Designing a Nanobody Against Glutamyl-tRNA Amidotransferase

A lone tyrosine is the only aromatic residue in the site considered here, on a glutamyl-tRNA amidotransferase from an unclassified Chloroflexota bacterium. The rest of this largely helical surface mixes aliphatic side chains with arginines and acidic residues. All structures and outcomes below are computed rather than measured, and real binding may differ.

The target, possibly a single domain of the enzyme: MRAHEELRRDTLRFVLAAIRNEEKARLGAAVDKLNAEGKDEPARQAWLAEHRPGELDDAAVQEVLTKQAKMRRDSIEAFRKAERTALVQKEERELAVISGYLPEQLDEAKVREIAARVIRETGAKGPQDTKVVMPRVIAETKGRADGKIVSGVVSALLREQTS

The starting binder, a nanobody (VHH): QVQLVESGGGLVQAGGSLRLSCAASESISSFIAMGWFRQAPGPEREFVATIFWVGDITYYRNSVKGRFTISRDNAKNTVYLQMNNMKPEDTAVYYCAASNSFRFRSPSNVNYWGQGTQVTVSS

In silico complex, binder last:
Amino acid sequence: MRAHEELRRDTLRFVLAAIRNEEKARLGAAVDKLNAEGKDEPARQAWLAEHRPGELDDAAVQEVLTKQAKMRRDSIEAFRKAERTALVQKEERELAVISGYLPEQLDEAKVREIAARVIRETGAKGPQDTKVVMPRVIAETKGRADGKIVSGVVSALLREQTS
Amino acid sequence: QVQLVESGGGLVQAGGSLRLSCAASESISSFIAMGWFRQAPGPEREFVATIFWVGDITYYRNSVKGRFTISRDNAKNTVYLQMNNMKPEDTAVYYCAASNSFRFRSPSNVNYWGQGTQVTVSS
């Protein structure tokens, strides 16, 4: 197995382990909730037979991948400040592998396009309509944009409507 | 361009064993996972088993755990499903699947399908 294939394989093993750990955590939380509700063992087994948390859905997998990517970005920043060039390069290669399985992140221009469309669709006239506009823009950008950027863009565009 | 070719289907008596093979037209390291789905009379293909291309992590449908084993031969670009202690309810068309998704239980996340092979379990 070639060196770059080994790095890809090892990175993907780490990602898969992170996904499995999240699945286990969700099962543990479900069991903890049943115990807190005072369920006896037969009631717990009956509930788990029917409702056992299983494989993560696509959104949950994306959240795990996003967290794994952020960890590498934070490490890159720290290693650059410490002038640890070889560690920076390793983290960058791992980040590239993980990023290939994430949707492209929205820059401010893309967020503006989405927000402008939602404003048109809702008929929003200004900042008084934030409660109608903001939840929809947040839902359409979830997982792909910084919440501060989304909030700023929506507010700016709604102010522009009153001009 | 990716082709998946199943073999090994057929008729088997209840309690018997059968081994399915799926040869991929390219390296199985090109996918996150390969696996098997099946379709009995009814509307949907159901998940049976999945294996990651690194070979250490497998998932099984609960009704087949302990009876079916998925495995890989990376050199032959082939995935196998060993089916033991077969039951009439295992009768179905079995489909090989390959995916670039970390989520392996949903047919909607499958990128490539084989043509399917009939497995029939007689009582």
């Amino acid at each position: 197995m070639r060196a770059h294939e080994e790095l890809r394989r090892d990175t993907l093993r780490f990602v898969l382990a992170a996904i499995r750990n999240e699945e286990k955590a969700r099962l543990g939380a479900a069991v903890d909730k049943l115990n807190a509700e005072g369920k006896d063992e037969p009631a717990r087994q009956a509930w788990l037979a029917e409702h056992r948390p299983g494989e993560l859905d696509d959104a949950a997998v994306q959240e795990v991948l996003t967290k794994q990517a952020k960890m590498r970005r934070d490490s890159i920043e720290a290693f650059r400040k410490a002038e640890r060039t070889a560690l920076v390069q390793k983290e960058e290669r791992e980040l590239a592998v993980i990023s290939g399985y994430l949707p492209e992140q929205l820059d401010e221009a893309k967020v503006r396009e989405i927000a402008a469309r939602v404003i048109r669709e809702t008929g929003a006239k200004g900042p008084q309509d934030t409660k109608v506009v903001m939840p929809r823009v947040i839902a359409e950008t979830k997982g792909r944009a910084d919440g501060k950027i989304v909030s700023g863009v929506v507010s700016a565009l709604l102010r522009e409507q009153t001009s | 361009q990716v082709q998946l070719v199943e073999s090994g289907g057929g008729l088997v008596q209840a309690g018997g064993s059968l081994r399915l093979s799926c040869a991929a037209s390219e390296s199985i390291s090109s996918f996150i996972a390969m696996g098997w789905f099946r379709q009995a009379p009814g509307p949907e293909r159901e998940f049976v088993a999945t294996i990651f291309w690194v070979g250490d992590i497998t998932y099984y449908r609960n009704s087949v755990k302990g009876r079916f084993t998925i495995s890989r031969d990376n050199a032959k670009n082939t995935v196998y499903l060993q089916m033991n202690n077969m039951k009439p309810e295992d009768t179905a068309v079995y489909y090989c699947a390959a995916s670039n998704s970390f989520r392996f239980r949903s047919p909607s996340n499958v990128n490539y399908w084989g043509q399917g092979t009939q497995v029939t379990v007689s009582s």

Residues are numbered sequentially along each chain, not by an antibody scheme. Every substitution is made in the binder, and each variant is built on and compared with the current lead. At first that is the starting design, which the model cannot place reliably on the target.

1. The binder bearing Ser29Arg + Phe102Ser is predicted to underperform the current lead. CDR1 gains a positive charge, and CDR3 trades an aromatic ring for a small polar group. Neither design has a dependable placement, so no contact explains the difference.

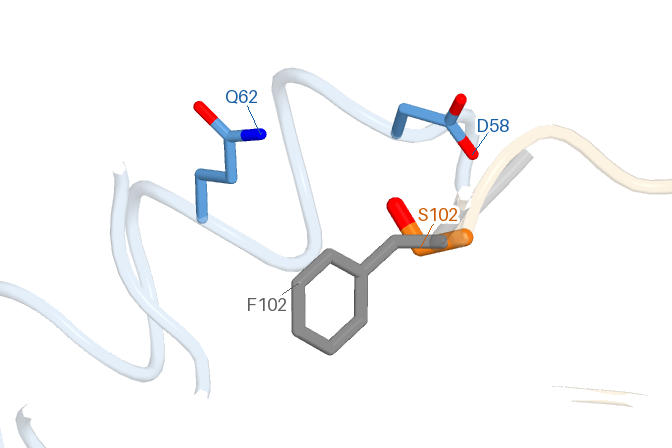
Phe102Ser near target Asp58 and Gln62, with the earlier binder overlaid on the variant's pose; in the close-ups the old side chain is gray, the new one orange and the target's residues blue. Throughout, dashed lines are the polar contacts of just the one model drawn; the text counts only contacts that most of the models share.

2. What Phe102Tyr + Arg103Asn + Arg105Tyr does is reduce predicted binding. CDR3 loses two positive charges, and its ring at 102 acquires a hydroxyl. The binding mode remains uncertain, and the three effects cannot be separated.

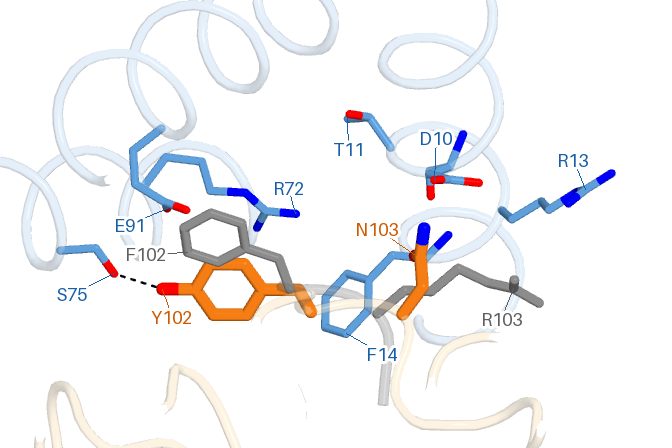
Phe102Tyr and Arg103Asn with target residues including Arg13, Phe14 and Arg72, the earlier binder overlaid on the variant's pose.

3. Following Ile32Lys + Trp53Lys + Ile57Leu, the modelled complex is less stable. Lysines replace hydrophobic residues in CDR1 and CDR2, while position 57, also in CDR2, merely changes its branching. Added positive charge may suit an arginine-rich site poorly, but there is no trustworthy pose to confirm this.

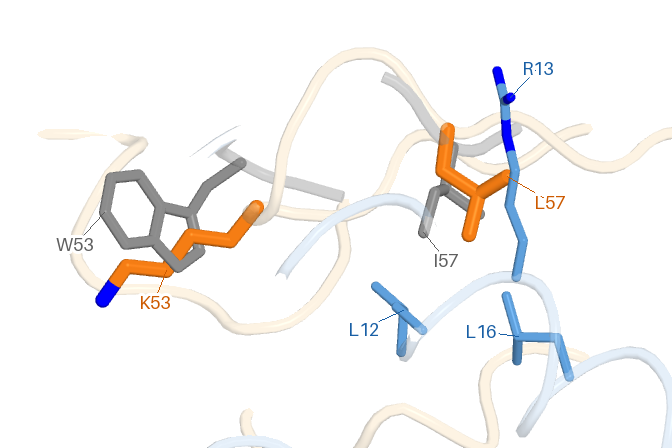
Ile57Leu and Trp53Lys with target Leu12, Arg13 and Leu16, the earlier binder overlaid on the variant's pose.

4. Tyr59Gln + Ser101Tyr + Phe102Met, when placed in the current lead, shifts predicted binding unfavorably. Aromatic rings leave position 59 in CDR2 and 102 in CDR3, and a new one appears at binder position 101. The nanobody is still not clearly docked, so the cause is unresolved.

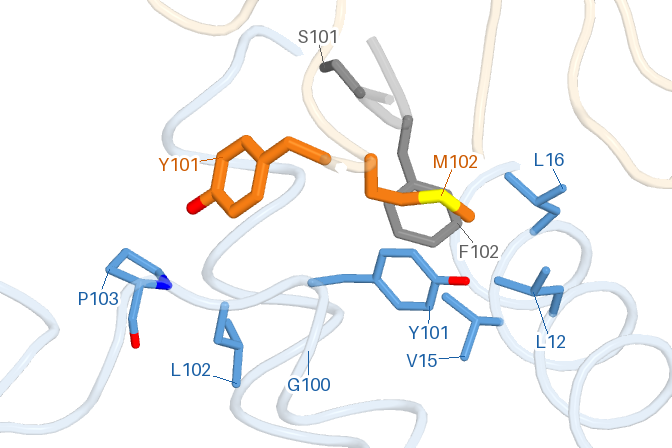
Phe102Met and Ser101Tyr with target residues including Leu12, Val15, Leu16 and Tyr101.

5. With Ile32Thr + Phe102Tyr in place, expected binding falls. Both substitutions introduce a hydroxyl at a nonpolar position, one in CDR1 and one in CDR3. That could make burial more costly, although the model offers no reliable contacts to judge by.

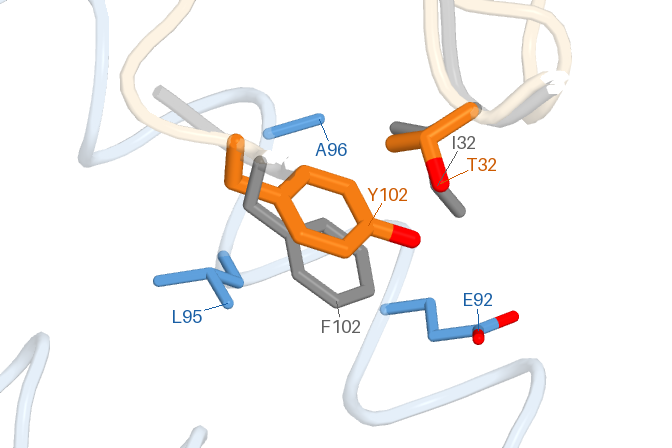
Phe102Tyr and Ile32Thr with target Glu92, Leu95 and Ala96, the earlier binder overlaid on the variant's pose.

6. The binder bearing Ile57Gln is predicted to perform like the current lead. This CDR2 position previously had no definable partner, and the glutamine now rests against target Leu16, plausibly through its methylene groups. The contact brings no clear advantage, and Ile57 stays.

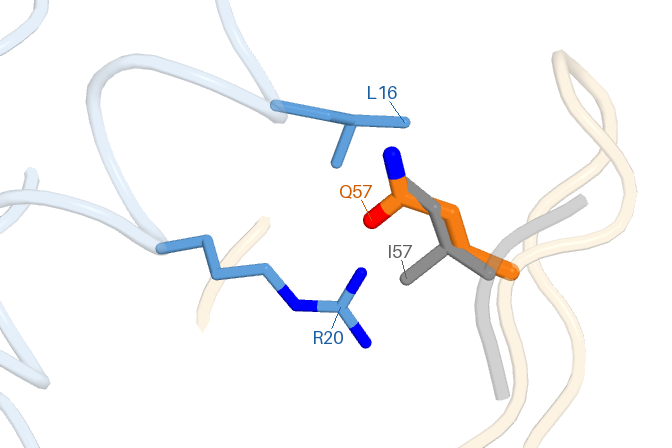
Ile57Gln with target Leu16 and Arg20.

7. The effect of Arg105Phe is to reduce predicted binding. A flexible, positively charged CDR3 side chain becomes a nonpolar ring. Neither has identifiable partners at this stage, but because the substitution is made alone, it shows that the model prefers arginine here.

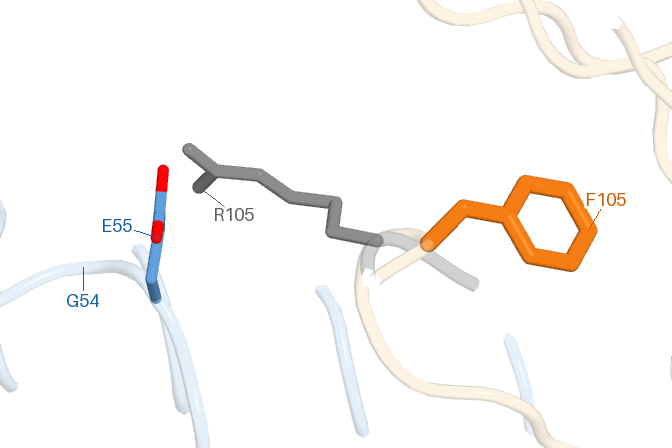
Arg105Phe with target Gly54 and Glu55.

8. Following Trp53Tyr + Phe102Ile, the modelled complex is about equally stable. Position 53 remains aromatic and position 102 remains hydrophobic, which may be why little changes. The placement is still doubtful, and neither substitution is kept.

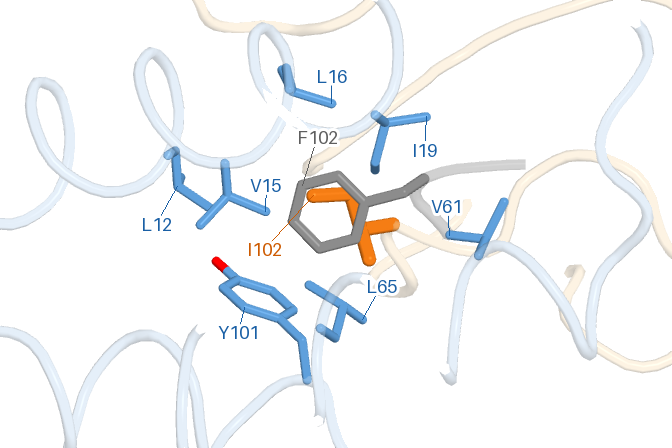
Phe102Ile with target Leu12, Val15, Leu16, Ile19, Val61, Leu65 and Tyr101.

9. Phe102Ser, when placed alone in the current lead, shifts predicted binding unfavorably. Thus one half of variant 1 is costly by itself. No secure contacts are available, but the results so far are consistent with a preference for a sizeable nonpolar group at 102. The starting design remains the lead.

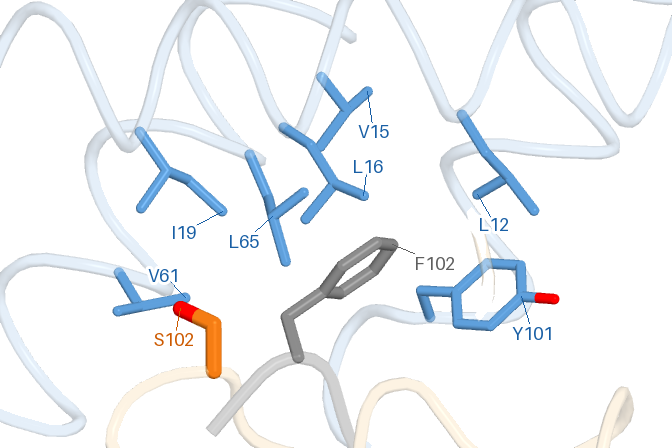
Phe102Ser with target Leu12, Val15, Leu16, Ile19, Val61, Leu65 and Tyr101.

10. With Gly55Ala + Thr58Asp in place, expected binding rises. The nanobody now takes up a defined position, in which Ala55 of CDR2 grazes target Arg13 and the binder's Asp58 has no consistent partner. Alanine may restrict a loop that glycine left flexible, and the added negative charge may complement the target's arginines from a distance. Neither can be credited separately, and both are carried forward.

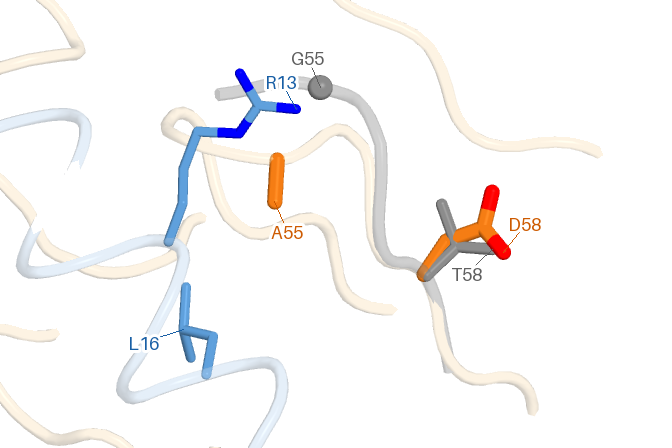
Gly55Ala and Thr58Asp with target Arg13 and Leu16, the earlier binder overlaid on the variant's pose.

11. The binder bearing Ile32Leu + Arg103Leu is predicted to outperform the current lead. In CDR1, Ile32 lay against target Leu12 and Tyr101, whereas Leu32 keeps only the tyrosine. In CDR3, Arg103 touched target Glu55, Asp57, Asp58 and Val61, with a salt bridge to that Asp58 and a hydrogen bond to the backbone of target Leu56. Leu103 retains only the packing against target Asp58 and Val61, and binder Phe104 loses a backbone hydrogen bond to target Glu55.

The lost contacts do not explain the gain. Perhaps leucine covers the valine without the cost of stripping water from a charged group, though position 32 could equally be responsible. Both leucines enter the lead.

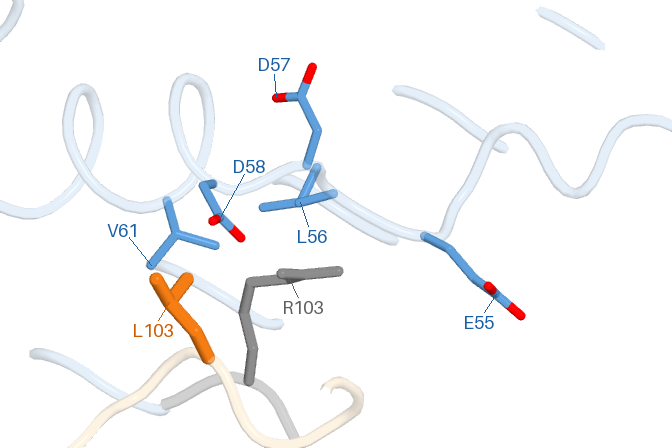
Arg103Leu with target Glu55, Leu56, Asp57, Asp58 and Val61.

12. What Leu32Ile + Leu103Asp does is sharply reduce predicted binding. The model no longer places the nanobody reliably, so the contacts of Leu32 with target Tyr101 and of Leu103 with target Asp58 and Val61 have no definable replacements. Since Ile32 was compatible with docking in variant 10, suspicion falls on Asp103. Its carboxylate would face an acidic stretch that accommodates arginine or leucine but should repel another acid. The lead is unchanged.

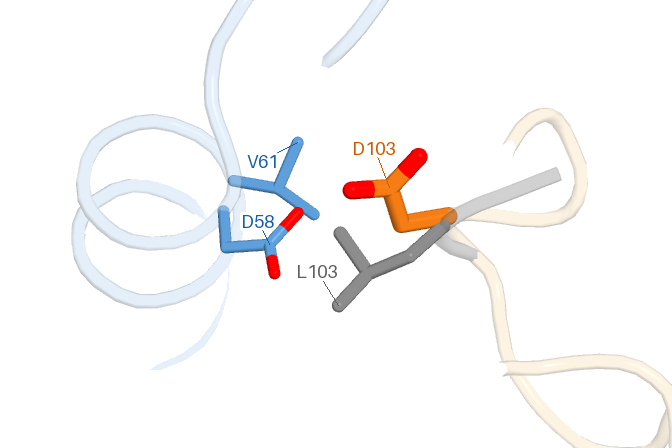
Leu103Asp with target Asp58 and Val61, the variant overlaid on the earlier design's pose.

13. Following Phe104Tyr, the modelled complex is more stable. Neither ring makes a persistent contact with the target, so the interface does not account for the result. The hydroxyl may suit a solvent-exposed position or influence the shape of CDR3. Tyr104 is retained.

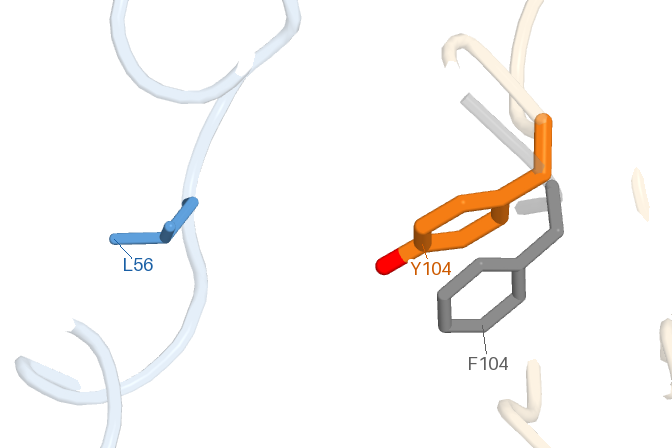
Phe104Tyr with target Leu56.

14. Trp53Ile + Ser106Arg + Ser108Gly, when placed in the current lead, shifts predicted binding favorably. Trp53 leaned on target Arg9, while Ile53 has no lasting partner. In CDR3, Ser106 skimmed target Asp58, and Arg106 instead lightly meets target Leu56 and Asp57, where a positive charge is plausibly welcome. Position 108 has no regular contact before or after.

The nanobody also moves. Binder Leu32 and Ala55 now press on target Leu12, and binder Val54 reaches target Arg8. In exchange, Val54 loses its backbone hydrogen bond to target Arg13, binder Ile57 leaves target Arg20, and binder Tyr59 loses its hydrogen bond to target Glu23. Removing the bulky tryptophan may let the loops close around Leu12, but no variant isolates this. All three substitutions are kept.

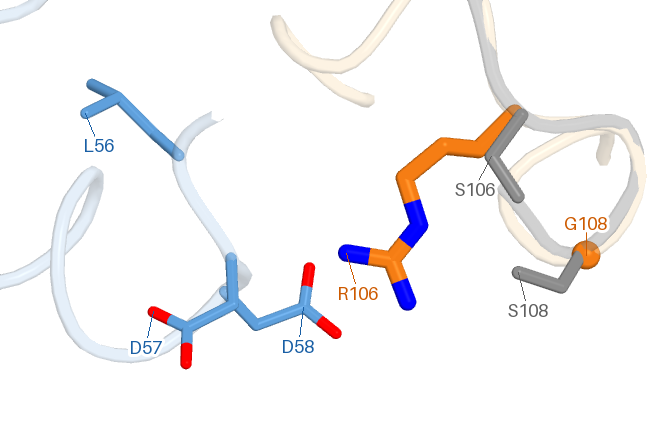
Ser106Arg and Ser108Gly with target Leu56, Asp57 and Asp58, the earlier binder overlaid on the variant's pose.

15. With Leu32Thr + Ala55Gly in place, expected binding falls steeply. Leu32 touched target Leu12 and Tyr101, but the shorter threonine reaches only the tyrosine. Ala55 met target Leu12 and made a backbone hydrogen bond to Arg13, whereas glycine only brushes target Arg9. The pose changes, and binder Leu103 parts from target Leu56, Asp57 and Asp58. Binder Tyr104 gains a hydrogen bond to target Glu23 and a contact with Val61, evidently without compensating. Both substitutions withdraw nonpolar surface from Leu12, a likely reason for the decline, and neither is adopted.

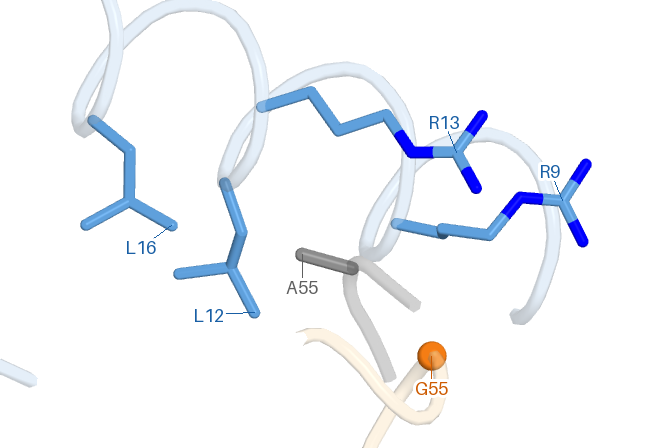
Ala55Gly with target Arg9, Leu12, Arg13 and Leu16.

16. The binder bearing Tyr59Asp is predicted to underperform the current lead. Tyr59 in CDR2 both lies along target Arg20 and hydrogen-bonds to it, but the short aspartate hardly reaches that residue. Binder Ala55 also loses target Leu12, and the salt bridge from binder Arg105 to target Glu23 disappears, although binder Asp56 gains a backbone hydrogen bond to target Arg13. Opposite charge alone seems no replacement for a ring with the reach and surface to support the arginine. Tyr59 stays.

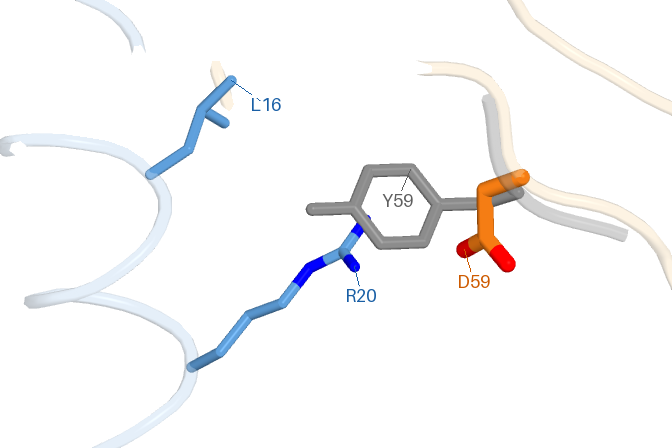
Tyr59Asp with target Leu16 and Arg20.

17. The effect of Ile57Met is to leave predicted binding about as it was. Methionine contacts target Arg13 and Leu16 just as isoleucine does. Together with the glutamine of variant 6, this suggests a tolerant position where several uncharged side chains can serve. Ile57 is retained.

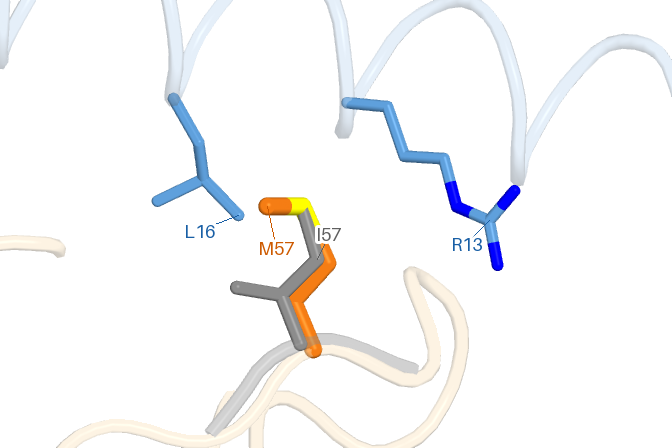
Ile57Met with target Arg13 and Leu16.

The best design overall is variant 14, which carries Ile32Leu + Trp53Ile + Gly55Ala + Thr58Asp + Arg103Leu + Phe104Tyr + Ser106Arg + Ser108Gly. It is predicted to bind far better than the starting design, and its interface is modelled with confidence.

Its sequence: QVQLVESGGGLVQAGGSLRLSCAASESISSFLAMGWFRQAPGPEREFVATIFIVADIDYYRNSVKGRFTISRDNAKNTVYLQMNNMKPEDTAVYYCAASNSFLYRRPGNVNYWGQGTQVTVSS

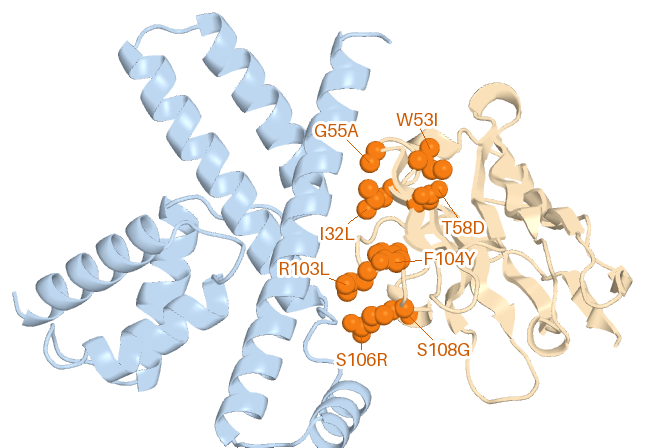
The whole final complex, with the target pale blue, the binder pale orange and the side chains that differ from the start shown as orange spheres.

The predictions favor a hydrophobic center for this interface. Binder Phe102 sits among target Val15, Leu16, Ile19, Val61, Leu65 and Tyr101, and this position appears to need a large nonpolar side chain. Binder Leu32 bridges target Leu12 and Tyr101. CDR2 covers the arginine-bearing helix, with Phe52 on target Leu16, Val54 on Arg8, Arg9 and Leu12, and the more replaceable Ile57 on Arg13 and Leu16. The small Ala55 adds contact with target Leu12 and a backbone hydrogen bond to Arg13. In CDR3, Leu103 lies across target Leu56, Asp57, Asp58 and Val61.

Around this center, the predictions favor polar groups that reach their partners: binder Tyr59 for target Arg20, binder Arg105 for target Glu23, and binder Asn109 for target Asp58. Tyrosine is preferred to phenylalanine at 104, for reasons the contacts do not reveal. They disfavor serine at 102, aspartate at 59 and phenylalanine at 105. On the evidence of combined substitutions, a design should also avoid an acid at 103, and polar or smaller residues at 32 and 55 that leave target Leu12 uncovered.